The target was a BLUF domain-containing protein from Candidatus Methylophosphatis roskildensis, with this sequence: MENDYESTHSIELHCLLYVSSAIRLLSEKEMEHLLSRARARNEEAGVTGILLHREGSFMQYLEGPKDGLAPIYRIIEQDPLHTGIIELINEPVSVREFPTWSMAFGTKDVRAFAYMDRHASPLHPALKPNQSVASPAVCVLNGFWNC

The starting design was a 72-residue helical minibinder: MDKEFLKEAFKEFREAAKGNFDEALPVLREYLEKFAERIEEIDDLDDPEGRALIILYEAMKSFLEEVEKERQ

Folding the sequences together gives this model.
């Protein structure tokens, strides 16, 4: 690469959206451990996003620098807690959808209800099925949550 | 049924979101009908592929409904 890349170098935002199936129903403690580890690695990588869980399925949206996202996605692909990953979006984006959340979380599992109150705030009472036309990622997240 | 079909169909929705919906909408409605037909062929709706198809169908349907509402 030419030195001109260094003078115009900027962080290119990328996003990733996938759906998967949990191998089994996770306990509250197991879910808290998973979220704690994900948040720590996301913060280090400049990654933000949301993880949704309902009825044995996960859907996760992540955004951040491509160099930060790629290693995180490899960890996710090898995570034994879920299977059947279907990648829906993996492309550059111009803005973050969840800029203040290293990992927001929402679940409709009754046992995780209290956990939802603290971690799903951007989308929980306002998983906003009736917002104006939103990005494809937000539409899919809302469909998953409200279907 | 395979994951590549799903990815390509969703890419068409993403391109429509970026561009001229008037030209894309008839094609996207056709894809939505094909998704519905494939969903009816799934024997086990608890398997990951079956769940993914339902989620994508609902998301695509919701997206088209919002776009149509905004154009009024």
């Amino acid at each position: 690469m030419e030195n001109d890349y260094e003078s115009t170098h900027s962080i290119e935002l990328h996003c990733l959206l996938y759906v998967s199936s949990a191998i089994r129903l996770l306990s509250e403690k197991e879910m808290e451990h998973l979220l704690s580890r994900a948040r720590a690695r996301n913060e280090e990588a400049g990654v933000t996003g949301i993880l949704l869980h309902r009825e044995g399925s996960f859907m996760q949206y992540l955004e951040g620098p491509k160099d930060g996202l790629a290693p995180i996605y490899r960890i996710i692909e090898q995570d034994p807690l879920h299977t059947g990953i279907i990648e829906l979006i993996n492309e550059p984006v111009s803005v973050r959808e969840f800029p203040t959340w290293s990992m927001a979380f929402g679940t409709k599992d009754v046992r995780a209800f209290a956990y939802m109150d603290r971690h799903a705030s951007p989308l929980h009472p306002a998983l906003k099925p009736n917002q104006s036309v939103a990005s494809p990622a937000v539409c899919v997240l809302n469909g998953f949550w409200n279907c | 049924m395979d994951k590549e079909f799903l990815k390509e169909a969703f890419k068409e929705f993403r391109e429509a979101a970026k561009g001229n919906f008037d030209e894309a909408l008839p094609v996207l409605r056709e894809y939505l009908e094909k998704f519905a037909e494939r969903i009816e062929e799934i024997d086990d709706l608890d398997d990951p592929e079956g769940r993914a198809l339902i989620i994508l169908y609902e998301a695509m349907k919701s997206f088209l409904e919002e776009v149509e509402k905004e154009r009024q």

The site had two faces. On one, the target's strands exposed V19, M59, I86, L88 and I89, with acidic E91 at the edge. On the other, a target helix presented P136, C139, V140, G143 and F144, with C147 just beyond it. The binder laid its first and third helices across this largely hydrophobic surface. All the structures and binding changes described here came from computation, and none was observed in an experiment.

The first variant was K7->E + E70->M. Binder K7, in the first helix, had grazed target E87, while E70, in the third, had no persistent partner. Binding was predicted to be about the same, so the starting design remained the parent. M70 reached target P129, but E7 touched nothing consistently and binder F10 lost target P136. Small peripheral gains and losses may have cancelled out.

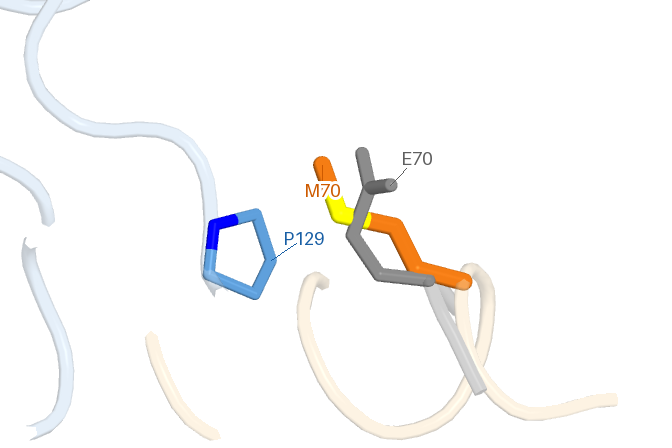
E70->M beside target P129, with the old binder laid onto the new pose; in the close-ups the old side chain is gray, the new one orange and the target's residues blue. Only one of the repeated predictions is pictured each time, with dashes for its possible hydrogen bonds; the discussion ignores those that don't recur across predictions.

R14->M changed a first-helix arginine that lay against target I89 and P136 and formed a salt bridge with target E91. The mutation was predicted to weaken binding and was dropped. The variant could not be placed reliably on the target. Methionine keeps much of arginine's aliphatic reach but has no charge, so this particular parent may have depended on the salt bridge to settle into position.

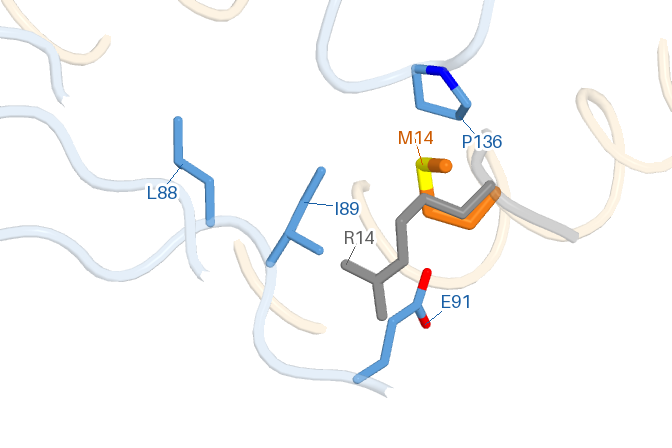
R14->M with target L88, I89, E91 and P136, the variant laid onto the earlier design's pose.

Next came K3->R + S62->V + E66->N. Binder K3 had rested on target I86; in the third helix, S62 made no lasting contact and E66 only brushed target P129. This variant was predicted to bind more tightly and became the parent. R3 stayed on I86, V62 settled against target G143 and C147, and N66 lightly touched target N142. A glycine leaves room on a helix surface that valine could plausibly cover better than serine, although the three mutations were not separated.

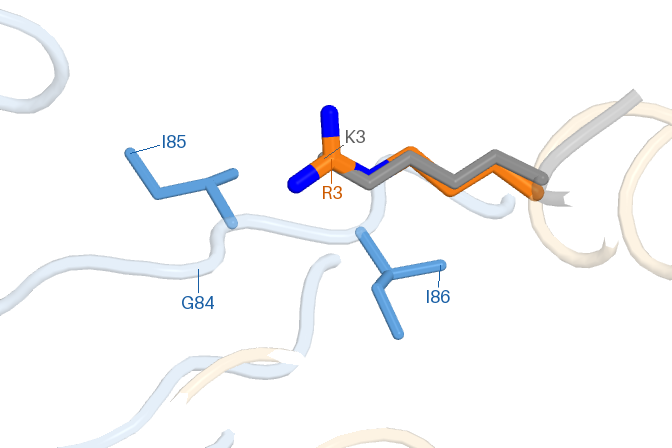
K3->R with target G84, I85 and I86.

F10->M + I55->E altered two central hydrophobic residues of the binder. F10 had contacted target I89, P136 and V140, and I55 had lain against target F144 and C147. The pair was predicted to be harmless but no improvement, and the parent was kept. The pose changed, however: M10 met target M59, L88, V140 and F144, while the new glutamate sat on target I89, close to the like charge of target E91. Because the binder had moved, this said little about whether the original pose would tolerate either mutation.

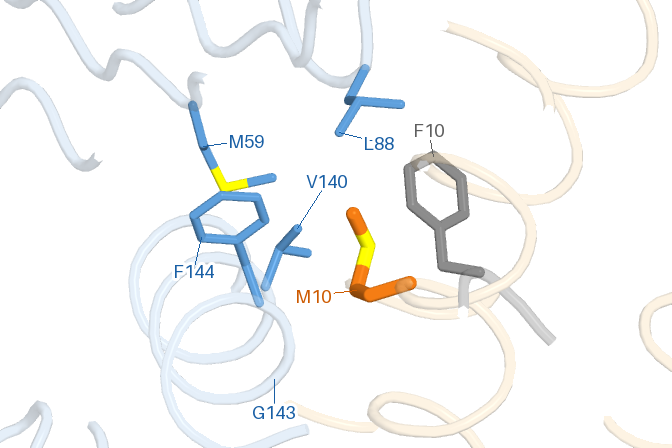
F10->M with target M59, L88, V140, G143 and F144, the old binder laid onto the new pose.

In R3->G + K7->N, the binder gave up an arginine that leaned on target I86 and a lysine that skimmed target E87. The change was computed to be strongly unfavorable and was discarded. No trustworthy pose emerged. Shortening both side chains could have uncovered I86, and glycine and asparagine are both poor helix formers, so the start of the first helix may also have frayed.

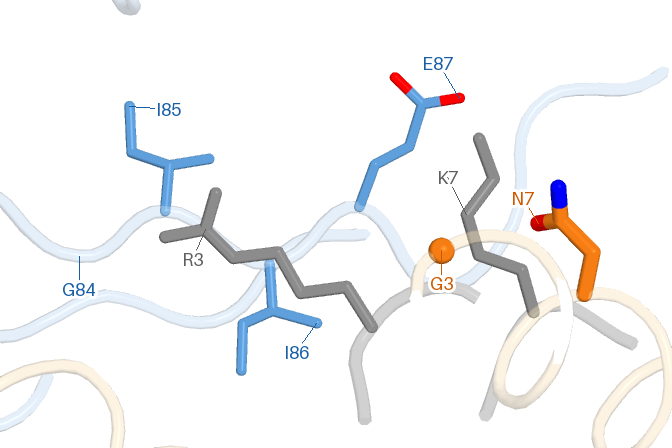
R3->G + K7->N with target G84, I85, I86 and E87.

F13->Y + R14->K was a chemically conservative pair. Binder F13 had touched target P136, and R14 had spanned target I89, P136 and E91, with its salt bridge to the last. The variant was predicted to bind much more weakly and was not kept. Its position on the target was uncertain, leaving no contacts to interpret. Keeping a positive charge at 14 was apparently not enough, though the hydroxyl added at 13 could equally have been responsible.

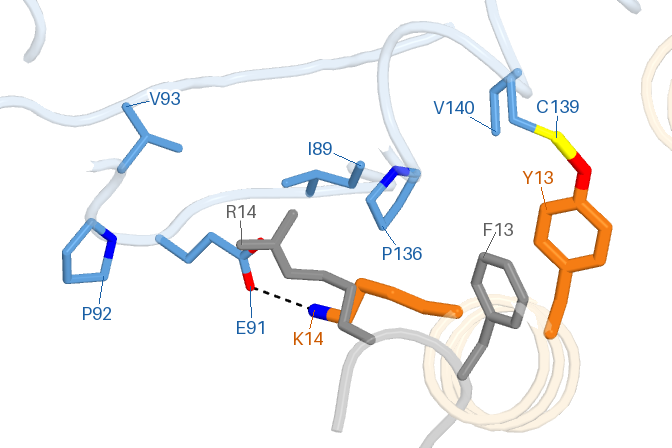
F13->Y + R14->K with target I89, E91, P136, C139 and V140.

R14->M + L53->Q replaced that same arginine together with a third-helix leucine that lay on target I86. This was predicted to be very harmful, and the parent stood. Again the complex had no well-defined arrangement. Putting a polar amide against isoleucine while also removing the salt bridge may have loosened both helices at once.

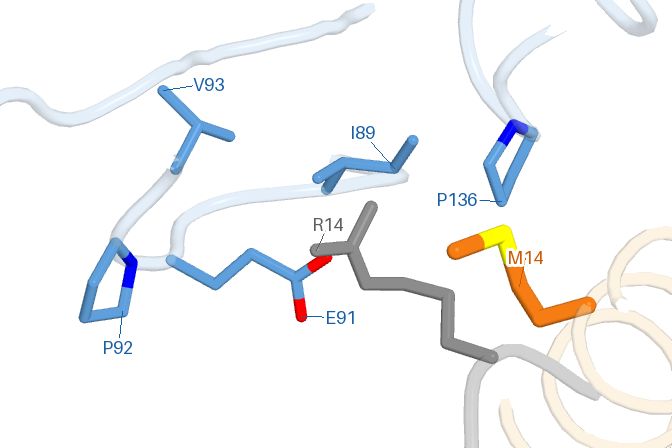
R14->M with target I89, E91, P92, V93 and P136.

R14->M + F63->V paired the replacement of the arginine, still on target I89, P136 and E91, with a smaller residue at binder 63, where phenylalanine had contacted target C139. The combination was predicted to strengthen binding greatly, and it became the parent. M14 nestled among target I89, P136 and V140, and V63 kept the contact with C139. Binder K18 now paired with target E91, K7 reached target I86 and A17 met target P136, while R3 and F13 lost their contacts.

An arginine at 14 was therefore not indispensable. Perhaps removing the bulky ring at 63 let the helices seat so that methionine could use the hydrophobic patch. F63->V was never tried alone, so that remained an inference.

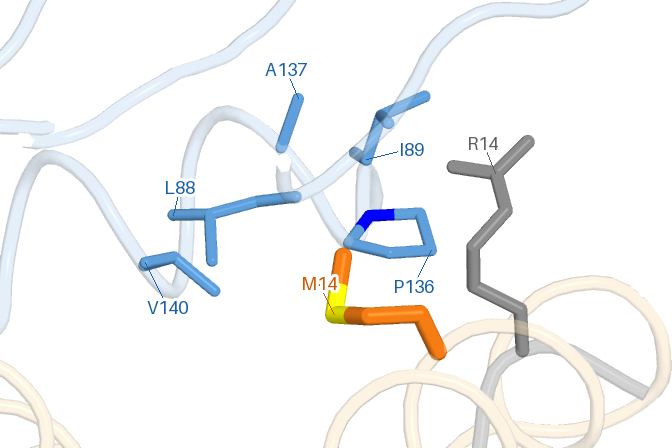
R14->M with target L88, I89, P136, A137 and V140, the old binder laid onto the new pose.

R51->E + A59->G changed two third-helix positions. Binder R51 had hovered near target S21, E55, G56 and S57, and A59 had fitted against target G143 and F144. Binding was predicted to weaken sharply, and neither mutation was retained. The binder adopted another pose, with E51 on target P136 and G59 just reaching target I86 and L88. Repulsion from target E55 and the loss of the alanine methyl were both plausible causes.

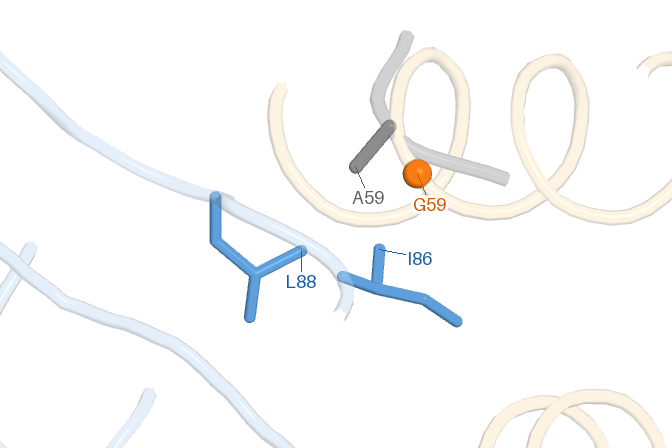
A59->G with target I86 and L88, the old binder laid onto the new pose.

A59->G was then made alone, taking away only the methyl that lay on target G143 and F144. It too was computed to be highly unfavorable and was rejected. G59 made only glancing contact with target G143, F144 and C147. Elsewhere, binder A52 lost target S20, M60 lost target V140, and N66 lost a hydrogen bond to the backbone of target Q131. The methyl probably filled a snug space between the helices, and glycine may also have made the binder's helix less stable.

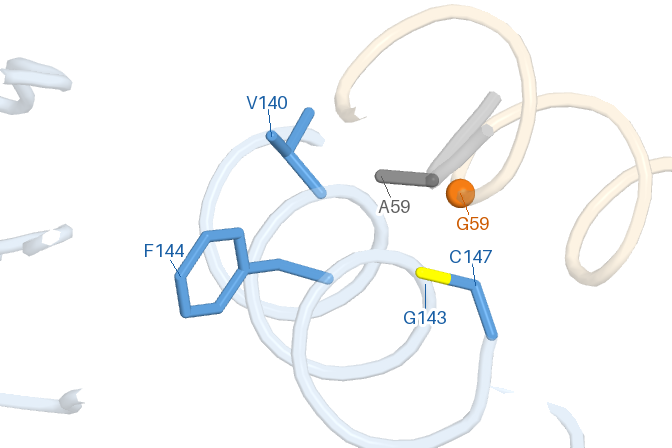
A59->G with target V140, G143, F144 and C147.

L6->I swapped isomers at a first-helix position that, in this parent, had no consistent contact with the target. The mutation was predicted to be helpful and was carried forward. I6 rested on target I86, and binder F21, in the second helix, gained target P136. In exchange, M14 lost target V140, A17 lost its hold on P136, and the K18 salt bridge to target E91 disappeared. Branching nearer the backbone seemed to suit the surface of I86, and the predicted gain came despite the lost ion pair.

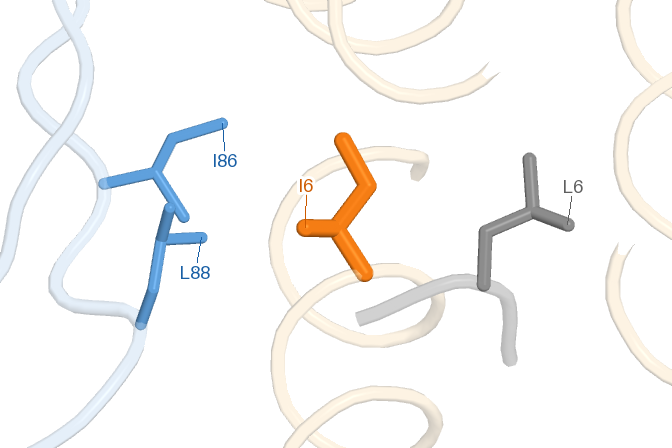
L6->I with target I86 and L88.

The next variant was A52->G + V62->M. Binder A52 had lightly touched target V19 and I86, and V62 had covered target G143, N146 and C147. It was predicted to bind far more weakly and was set aside. M62 kept the same partners and G52 remained in loose contact, now also with target S21. Binder P48 gained a backbone hydrogen bond to S21, while K7 left target I86. These modest shifts did not explain so large a loss; a glycine destabilizing the third helix was one possibility.

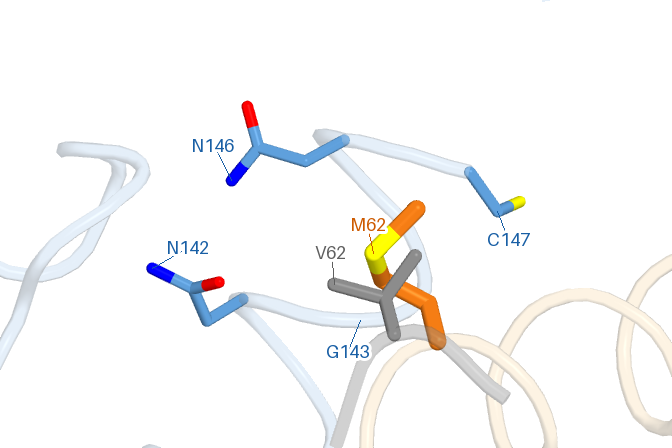
V62->M with target N142, G143, N146 and C147.

A17->R + A52->H + E68->L enlarged two binder alanines, A17 at the fringe of target P136 and A52 at the fringe of target V19 and I86, and replaced a glutamate with no regular target contact. The set was predicted to weaken binding, so the parent was unchanged. R17 hydrogen-bonded to the backbone of target V133 and A134 and touched target C139. H52 lay across target V19, S20, S21 and I86 and bonded to the backbone of target G84, while L68 found no partner. Binder F21 lost C139 and P48 lost target T83, suggesting that the new contacts came at the expense of existing ones.

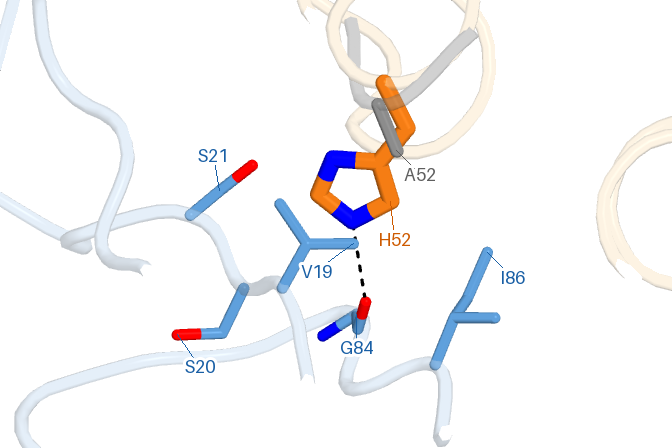
A52->H with target V19, S20, S21, G84 and I86.

A16->G removed a methyl from a first-helix position with no sustained target contact. The mutation was predicted to be severely harmful and was not adopted. G16 also stayed clear of the target, yet binder F21 lost target P136 and C139, and K7 lost target I86. Binder P48, R51 and A52 made new contacts around target S20 to A22. The effect was presumably indirect, with alanine helping to maintain the helix and position the neighboring F21.

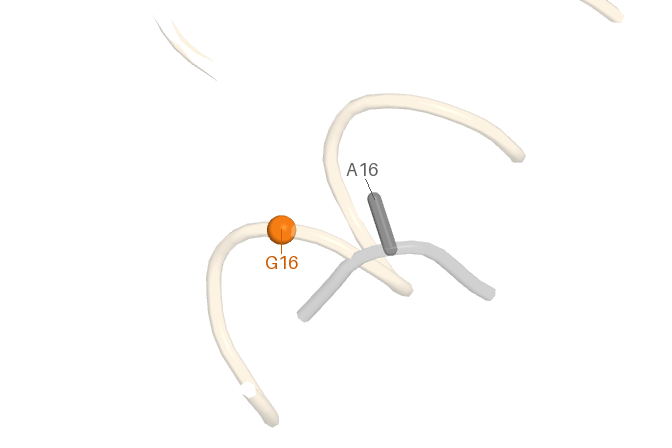
A16->G, with no target residue close enough to be drawn.

In F21->A + E58->K, the binder lost the ring that lay on target P136 and C139 and reversed the charge of a residue touching target C147. Predicted binding was essentially unchanged, and the parent was retained. A21 no longer engaged the target, while K58 kept C147 and formed a salt bridge with target E55. Binder F10 gained target I89, and M14 moved from I89 to target V140. The ion pair may have offset the missing ring, or neither may have mattered much.

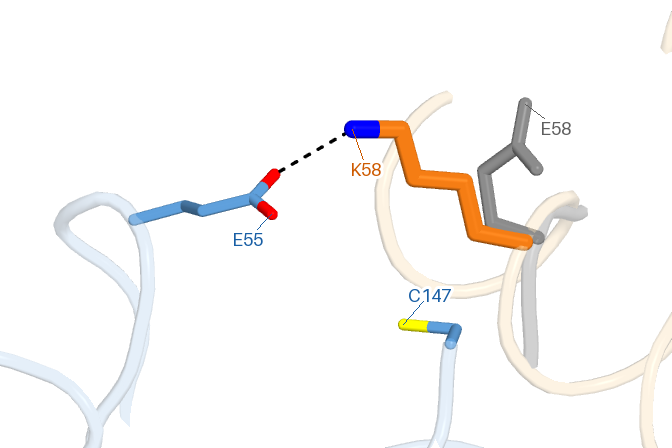
E58->K with target E55 and C147.

A16->G + A17->R + A52->H combined three mutations already seen. In the parent, A16 was off the interface, A17 grazed target P136, and A52 grazed target V19 and I86. The combination was computed to be unfavorable and was dropped. Neither G16 nor R17 held a target contact, and binder P48 lost target T83. H52 again covered target V19, S20 and I86 and bonded to the backbone of target G84. The predicted loss was milder than for A16->G alone, hinting that the other mutations partly compensated.

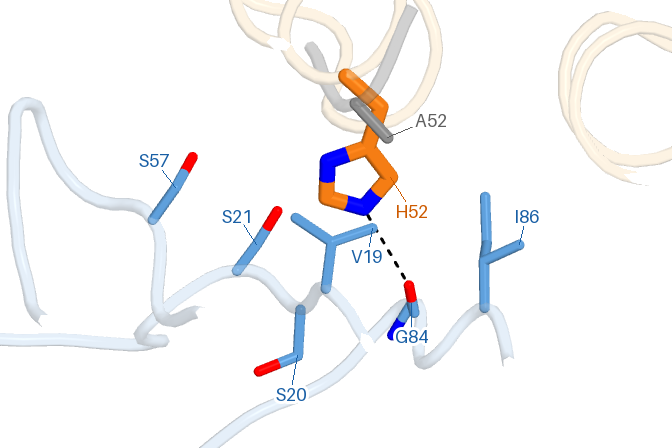
A52->H with target V19, S20, S21, S57, G84 and I86.

A17->R was also made singly, replacing the alanine at the edge of target P136. It was predicted to weaken binding substantially and was rejected. R17 only skimmed target S132, A134 and C139. Despite some new contacts elsewhere, binder F21 lost target P136 and C139, and K7 lost target I86. A long, charged side chain here probably disturbed the seating against the target helix. Both R17 variants that also carried H52 had fared less badly, consistent with some support from the histidine.

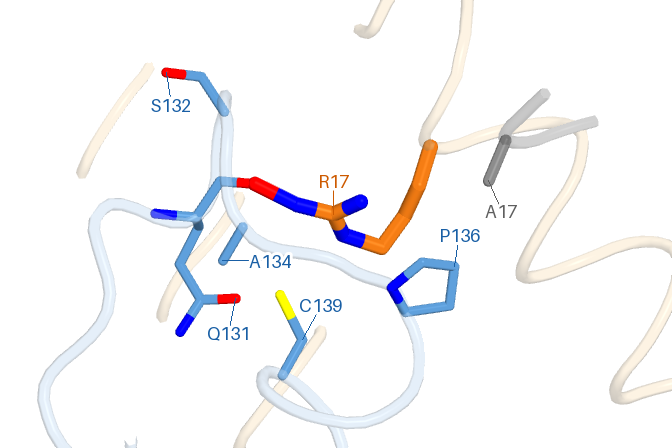
A17->R with target Q131, S132, A134, P136 and C139.

F13->L + A52->H + E70->A involved all of the following binder contacts: F13 faintly touching target P136 and V140, A52 faintly touching target V19 and I86, and E70 hydrogen-bonding to target S132. It was predicted to bind about as tightly as the parent, which it did not replace. L13 lost steady contact and A70 merely brushed S132. H52 once more lay over target V19, S20, S21 and I86 and bonded to the backbone of target G84, with binder P48 again leaving target T83. Histidine thus appeared to fit, although its own contribution was never isolated.

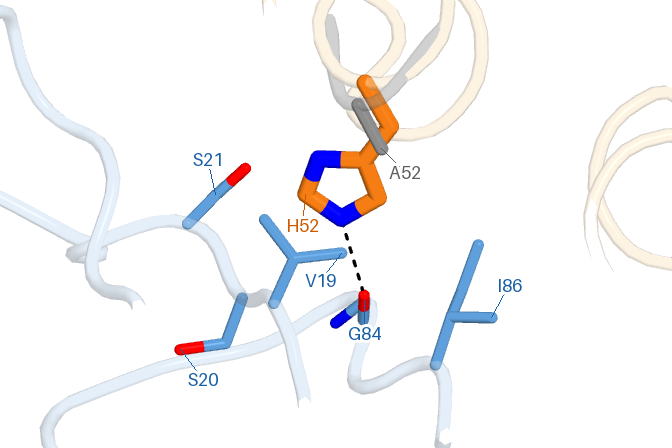
A52->H with target V19, S20, S21, G84 and I86.

The best design overall carried K3->R + L6->I + R14->M + S62->V + F63->V + E66->N. It was predicted to bind much more tightly than the starting design, with a confidently modelled interface, and had this sequence: MDREFIKEAFKEFMEAAKGNFDEALPVLREYLEKFAERIEEIDDLDDPEGRALIILYEAMKVVLENVEKERQ

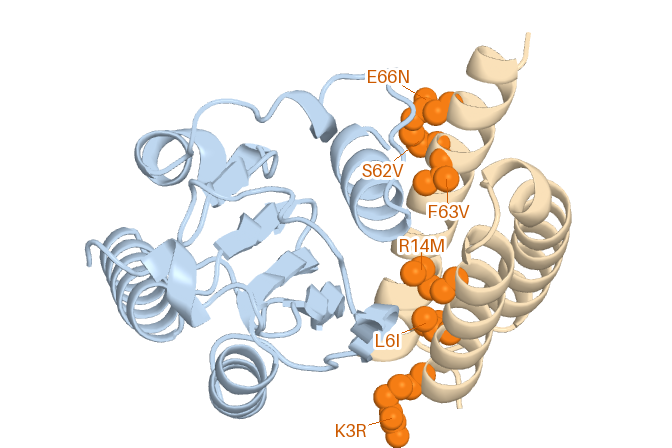
The whole final complex, with the target pale blue, the binder pale orange and the side chains that differ from the start as orange spheres.

For this target, the predictions favored close hydrophobic coverage of both the strands and the helix. On the strands, binder I6 and the long side chains of R3 and K7 covered target I86, while F10 and L56 covered target L88. Binder M14 bridged target I89 and P136, but methionine was favored there only in the company of V63. Against the target helix, the preferred side chains were compact and nonpolar: binder A59 on target G143 and F144, V62 on G143, N146 and C147, and V63 on C139, with I55 alongside on F144. Polar residues suited the rim, where binder R51 bonded to the backbone of target E55, and N66, K69 and E70 made hydrogen bonds around target N130, Q131, S132 and N142.

The predictions most clearly disfavored glycine in the binder's helices, even away from the interface, and arginine at 17, each shown by a single mutation. They did not require a salt bridge to target E91, and extra hydrogen bonds did not by themselves improve predicted binding.